Designing a minibinder against a bacterial BppU N-terminal domain-containing protein

The target, a bacterial BppU N-terminal domain-containing protein, has this sequence: MAVQKNWEVDQNTTFKFQVQYTEDDEVTPIDLTGATAKMQVRDTKGGSKLAFTLTSPLGGITIDGPTGTLSIVITPTQTNKLFYPKSSYDVMVIDSNGNKIKIVEGFMTLSRSVTI

The starting minibinder has 71 residues: MSVEELAKAVDEEEVEVVVGKDKNGRRRRRRMFIYNMKHLNVPSPAAAAALMIKYRKYKMERRKERKKKQQ

This is the structural model for those sequences.
Amino acid sequence: MAVQKNWEVDQNTTFKFQVQYTEDDEVTPIDLTGATAKMQVRDTKGGSKLAFTLTSPLGGITIDGPTGTLSIVITPTQTNKLFYPKSSYDVMVIDSNGNKIKIVEGFMTLSRSVTI
Amino acid sequence: MSVEELAKAVDEEEVEVVVGKDKNGRRRRRRMFIYNMKHLNVPSPAAAAALMIKYRKYKMERRKERKKKQQ
């Protein structure tokens, strides 16, 4: 079941967030070795216009298996592709067994850039 | 960055996740933590992950200390 998380994103800036998995003890990392991930951001008016895509390992998503961590980095070029006040996103993970799981979803509220 | 500075700066969201069953057939639980890197003054994402685990260990030790005093 996907977690709902909304963000505020500044246009023409780097935006970074991180997701970490642990056992129920909150400190023992879950090994994500062999997993891959994909994230897409789309406008919410009709839900069809793709703004950009992030992928692991070289497309803006880094998975550090031993620490159970997904690091997501959106570049200024990518945040400049956001034009609507609110966009939708989700993050999909394919685990080492091929299971595809939506781990987080939500909205990105845009703060437009004056400097270009 | 110290644990105390991190505790003041972090906006960490924690979610319980049920993932299958343990050896006894009970629901197995895991935790997922989501946090914004914008407010962390660390050299890398790996450093952020290590710091966040250290922060959680600090909180756990404080909980253990309170339980011992109550016994």

The site centres on the target strand from Lys16 to Thr22, which pairs with the binder's second strand. Nearby lie the target's nonpolar Val3, Trp7 and Ile103 and its acidic loop from Glu23 to Glu26. All structures and binding effects here are model predictions, and experiments might disagree. Each design makes replacements in the best design so far, initially the starting binder.

Q: What does Ile34His/Tyr35Lys/Met37Gln do? Binder Ile34 touches target Val3, Lys5, Trp7 and Val19, while binder Tyr35 and Met37 lie along target Lys16 to Gln18.

A: Predicted affinity decreases sharply, and no reliable pose emerges. Polar side chains probably suit this stretch poorly, though no single replacement can be blamed.

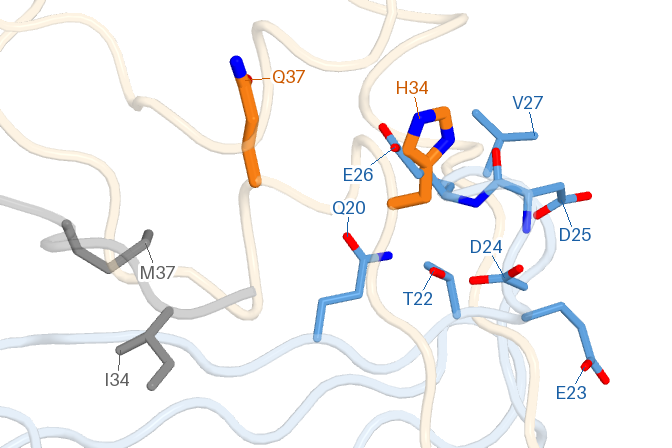
Ile34His/Met37Gln laid onto the earlier pose, with old side chains gray, new ones orange, and target Gln20 and Thr22 to Val27 blue. Dashes in these pictures mark polar contacts in a single prediction; the discussion ignores those that don't recur across predictions.

Q: What about Met32Leu/Ala49Gly? Binder Met32 nestles among target Val3, Val19, Tyr21 and Ile103, and the alanine grazes target Gln18, Gln20, Thr67 and Thr69.

A: Predicted affinity holds steady, and neither is kept. Leucine misses target Ile103, while the glycine backbone hydrogen-bonds to target Gln20, perhaps compensating.

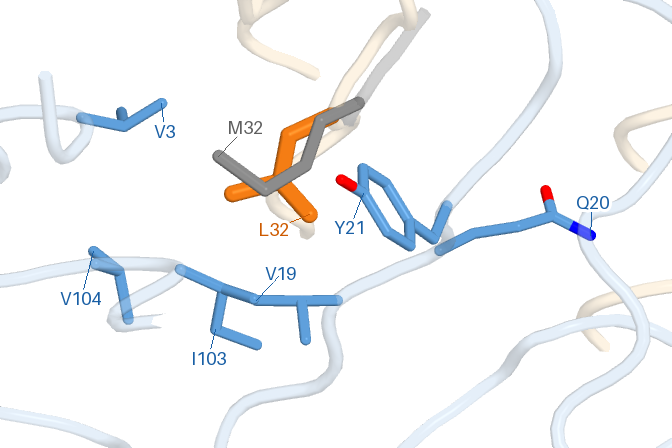
Met32Leu with target Val3, Val19, Tyr21 and Ile103.

Q: How does Arg30Leu/Pro45Gln/Ala46Leu/Ile53Val fare? In order, the old residues touch target Ile30; Gln18 and Ser71; Asp64, faintly; and Gln20 and Val27.

A: There is little change in predicted affinity, so the starting binder stays. Leucine at 30 retains target Ile30, glutamine meets target Val73, and the other two make no lasting contact.

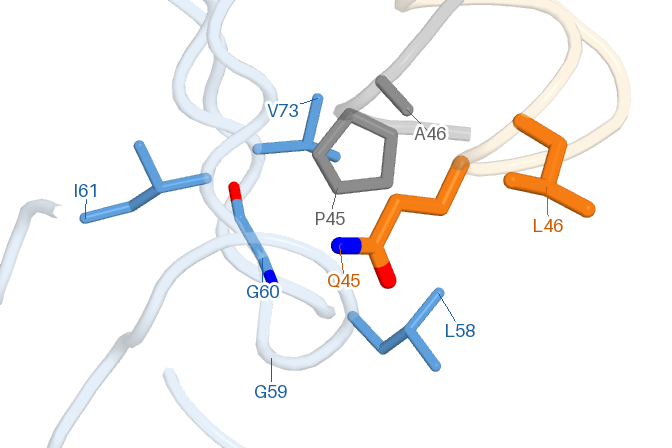
Pro45Gln/Ala46Leu near target Leu58 to Ile61 and Val73, with the old binder laid onto the new pose.

Q: What follows from Glu13Val/Val15Phe/Tyr35Thr? The glutamate forms a salt bridge with target Lys5, the valine touches target Val3, and the tyrosine rests on and hydrogen-bonds to target Gln18.

A: Predicted affinity increases, and all three carry forward. The new valine touches target Lys5, and threonine keeps the backbone bond to target Gln18. Phenylalanine may cover target Val3 more fully, but its effect is not isolated.

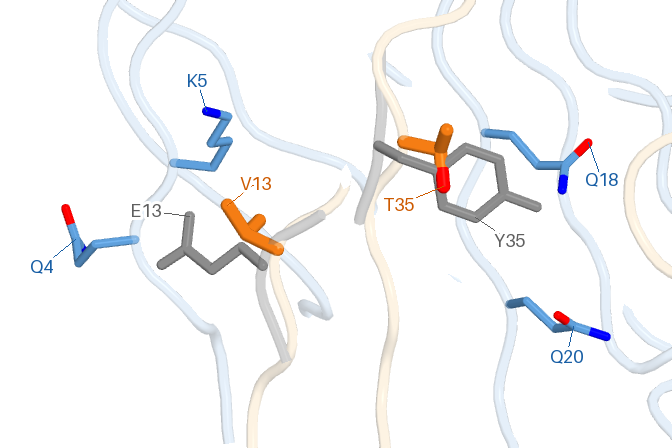
Tyr35Thr/Glu13Val with target Lys5 and Gln18.

Q: And Met32Pro/Met52Lys? Binder Met32 sits in its nonpolar patch, while binder Met52 only brushes target Gln20.

A: A large decrease in predicted affinity follows, with no dependable pose. Proline lacks a backbone NH and likely distorts the pairing strand, though lysine may contribute.

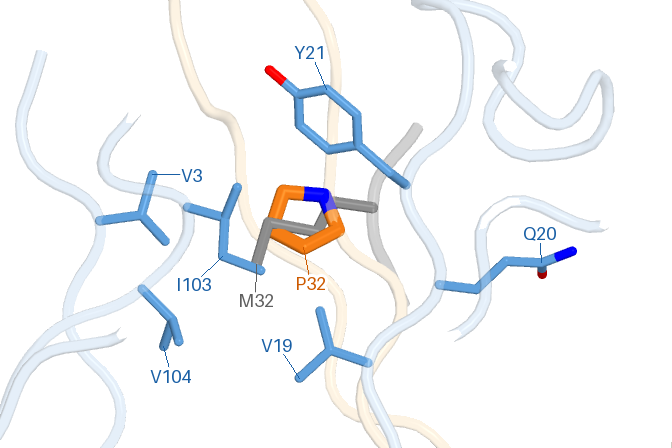
Met32Pro with target Val3, Val19, Tyr21 and Ile103.

Q: What happens with Glu14Val/Arg30Asn/Ile34Tyr/Met60Trp? In order, the old residues lie by target Glu26; Ile30; Lys5, Trp7 and Val104; and Val27.

A: Predicted affinity decreases steeply, and the binder cannot be placed with confidence. Tyrosine, like histidine earlier, may fit binder position 34 poorly, but the other replacements cloud the cause.

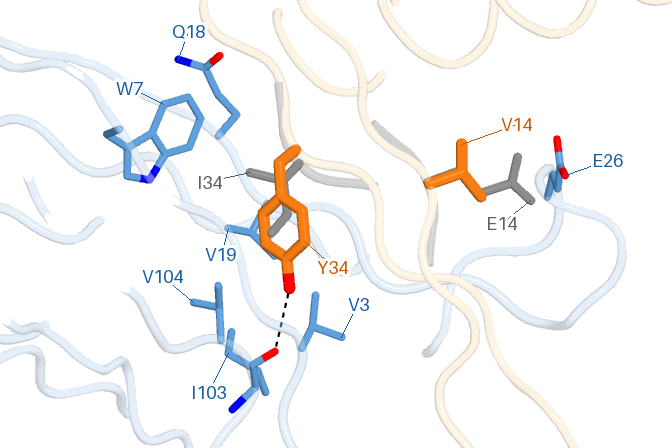
Ile34Tyr/Glu14Val with target Trp7, Glu26 and Val104.

Q: Does Glu14Ser/Asn36Glu matter? The old glutamate sits near the like charge of target Glu26, and the asparagine touches target Trp7.

A: Predicted affinity is about the same, and neither is kept. The new glutamate touches target Trp7 and Phe15. Serine removes the like-charge pairing, but binder Arg31 loses its salt bridge to target Asp24, possibly cancelling any benefit.

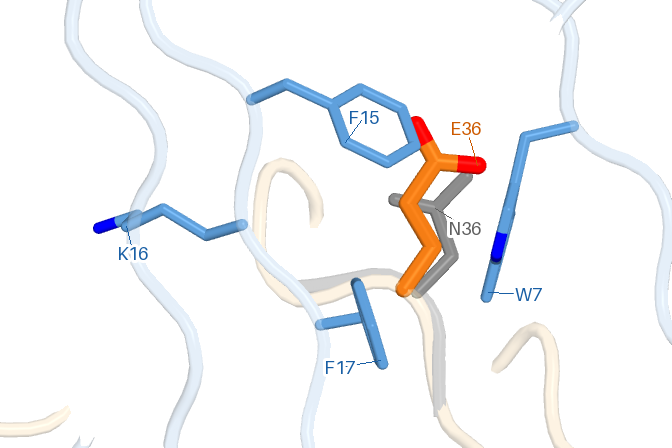
Asn36Glu with target Trp7 and Phe15.

Q: Where does Ala9Ile/Asp11Glu/Val13Glu/Thr35Ser lead? The first two positions lack stable contacts, the valine touches target Lys5, and the threonine backbone pairs with target Gln18.

A: With predicted affinity level, the design is set aside. Binder Glu13 regains its salt bridge to target Lys5, and serine preserves the backbone bond, which needs no large side chain.

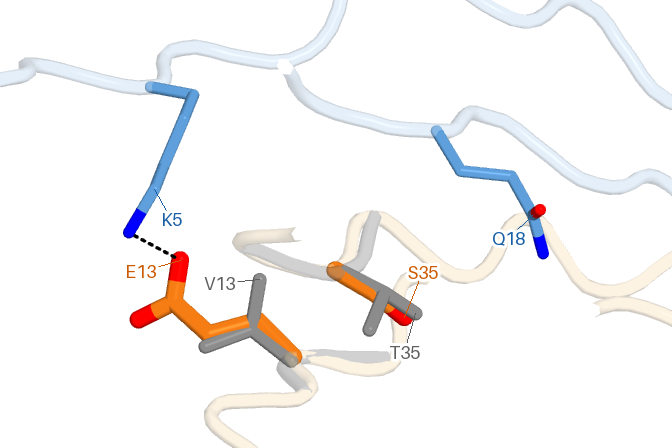
Thr35Ser/Val13Glu with target Lys5 and Gln18.

Q: What comes of Val17Ile/Val18Pro? Neither valine consistently touches the target.

A: Predicted affinity increases, and both are kept. Isoleucine just reaches target Val3, proline makes no lasting contact, and binder Arg29 gains a salt bridge to target Asp24. The benefit may be indirect, through the first strand's shape.

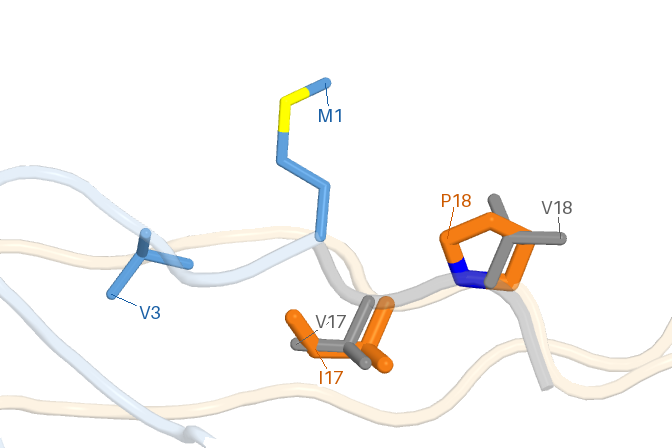
Val17Ile/Val18Pro with target Met1 and Val3.

Q: How about Met32Leu/Val42Ala? The methionine touches target Val3, Val19, Tyr21 and Ile103, while the valine, in a loop, has no regular target partner.

A: This design decreases predicted affinity. Alanine stays off the interface and leucine again misses target Ile103, a loss that may go uncompensated here.

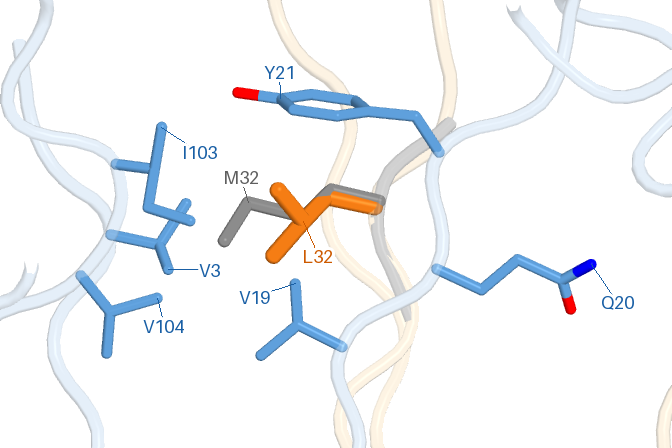
Met32Leu with target Val3, Val19, Tyr21 and Ile103.

Q: What does Arg31Lys/Asn36Leu bring? The arginine pairs backbones with target Thr22, touches target Glu26 and forms a salt bridge with target Asp24. The asparagine rests on target Trp7.

A: Predicted affinity decreases greatly, leaving no trustworthy pose. Lysine keeps the charge but may not replace arginine's broad hydrogen-bonding group; leucine could equally be responsible.

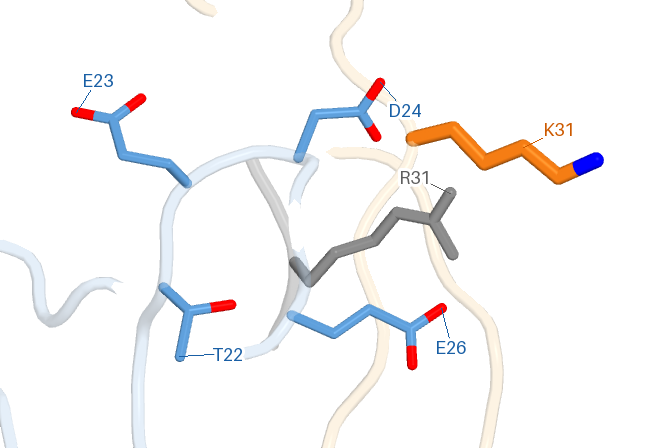
Arg31Lys laid onto the earlier pose, with target Thr22, Asp24 and Glu26.

Q: What of Phe15Tyr/Phe33Met/Thr35Ser/Arg56Glu? In order, the old residues meet target Val3; Gln20, Thr22 and Glu26; Gln18; and Gln20 and Glu26.

A: Predicted affinity decreases, and the pose moves. The backbone bonds survive, but methionine loses target Thr22 and Glu26, and glutamate loses the hydrogen bond to target Gln20. Reduced packing and negative charge near the acidic loop are plausible causes.

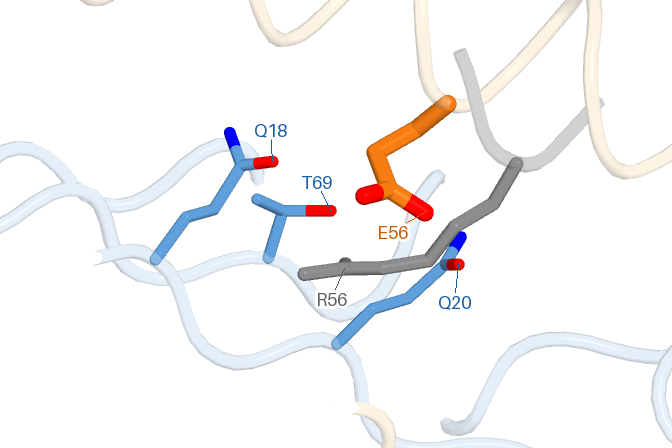
Arg56Glu with target Gln18, Gln20 and Thr69, the old binder laid onto the new pose.

Q: How does Arg29Lys/Lys59Glu/Arg62Lys/Lys64Arg compare? Of these, only binder Arg29 has a steady partner, touching target Asp24 and forming a salt bridge with it.

A: An increase in predicted affinity makes this the best design so far. Binder Lys29 touches target Asp24 without the salt bridge, and the others gain no partners, so the contacts do not explain the result.

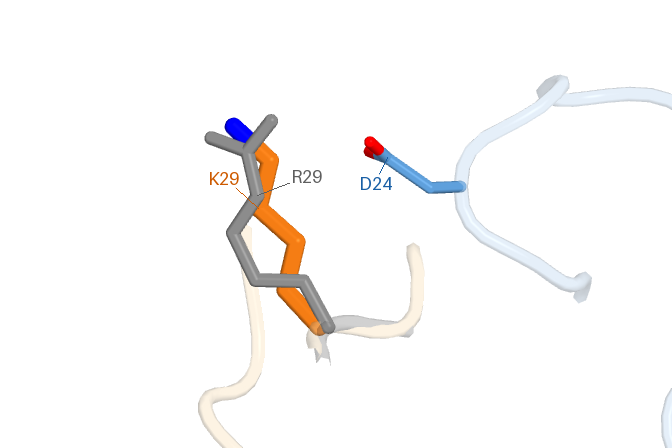
Arg29Lys with target Asp24.

Q: And Lys29Arg/Met32Leu? The lysine lies against target Asp24, and the methionine against target Val3, Val19, Tyr21 and Ile103.

A: Here predicted affinity decreases. Arginine restores the salt bridge, but leucine loses target Val3 and Ile103. Poorer packing is a likely cause, although the reversal at binder position 29 may matter too.

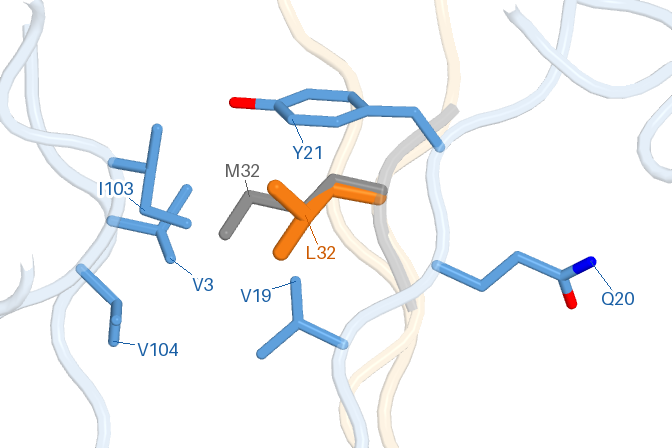
Met32Leu with target Val3, Val19, Tyr21 and Ile103.

Q: What results from Val13Glu/Val42Ala? Binder Val13 touches target Lys5, and binder Val42 has no lasting contact.

A: Predicted affinity increases greatly, and both carry forward. Glutamate forms a salt bridge with target Lys5, binder Ile17 and Arg30 reach target Tyr21, and binder Ile34 regains target Val3, while some helix contacts disappear. Each replacement has appeared before without a gain, so the benefit probably depends on the surrounding sequence.

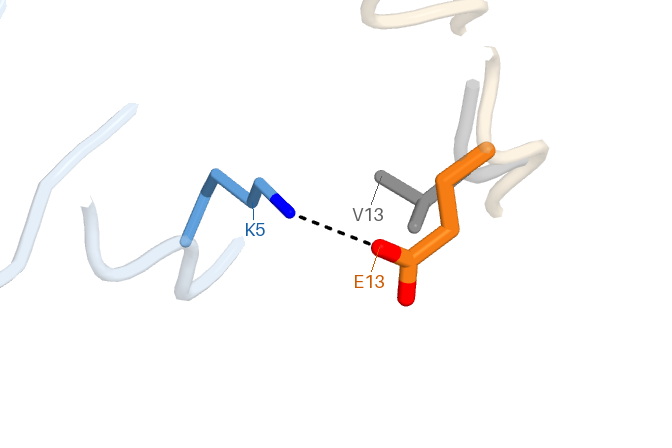
Val13Glu with target Lys5.

Q: What does Ile34Val/Lys57Ala/Arg63Lys do? In order, the old residues touch target Val3, Lys5, Trp7 and Val104; Thr67; and Gln20, Glu26 and Val27.

A: Predicted affinity scarcely moves, and none is kept. Valine retains only target Lys5 and Trp7, alanine loses contact, and lysine lacks arginine's hydrogen bonds, suggesting that the lost contacts are dispensable.

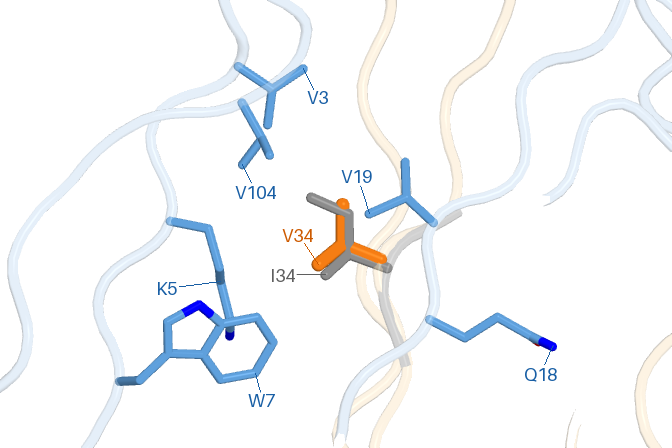
Ile34Val with target Val3, Lys5, Trp7 and Val104.

Q: How does Met32Tyr/Thr35Ser fare? The methionine touches target Val3, Val19, Tyr21 and Ile103, and the threonine backbone pairs with target Gln18.

A: Predicted affinity is essentially unchanged, so the best design so far stands. Both new residues preserve those contacts, tyrosine apparently having the reach that leucine lacks.

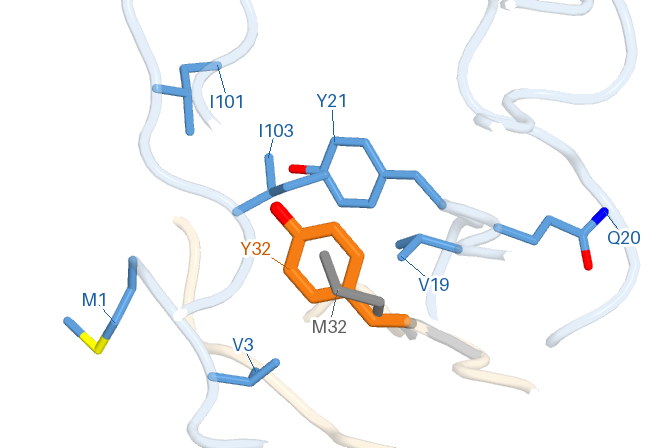
Met32Tyr with target Val3, Val19, Tyr21 and Ile103.

The best design overall carries Val15Phe/Val17Ile/Val18Pro/Arg29Lys/Tyr35Thr/Val42Ala/Lys59Glu/Arg62Lys/Lys64Arg, with binder Glu13 restored. Its modelled interface is confident and its predicted affinity far above the start's.

Its sequence is: MSVEELAKAVDEEEFEIPVGKDKNGRRRKRRMFITNMKHLNAPSPAAAAALMIKYRKYEMEKRRERKKKQQ

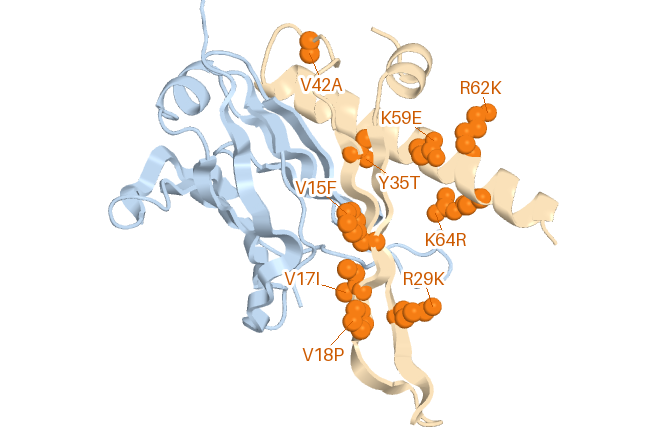
The final complex, with the target pale blue, the binder pale orange, and side chains that differ from the start as orange spheres.

The predictions favor a binder whose backbone at positions 31, 33, 35 and 37 pairs with target Thr22, Gln20, Gln18 and Lys16. Along that stretch they favor arginine at 31 facing the acidic loop, methionine or tyrosine at 32 reaching target Ile103, phenylalanine at 33, isoleucine or valine at 34, and methionine at 37. A small threonine or serine suffices at 35. Around it, the favored design sets binder Glu13 against target Lys5, binder Phe15 and Ile17 against target Val3, and binder Arg56 against target Gln18 and Gln20.

The predictions disfavor designs with proline, and usually leucine, at binder position 32, polar rings at 34, lysine at 31 together with leucine at 36, or methionine at 33 together with glutamate at 56. Because the replacements all come in groups, each preference for a single position remains an inference.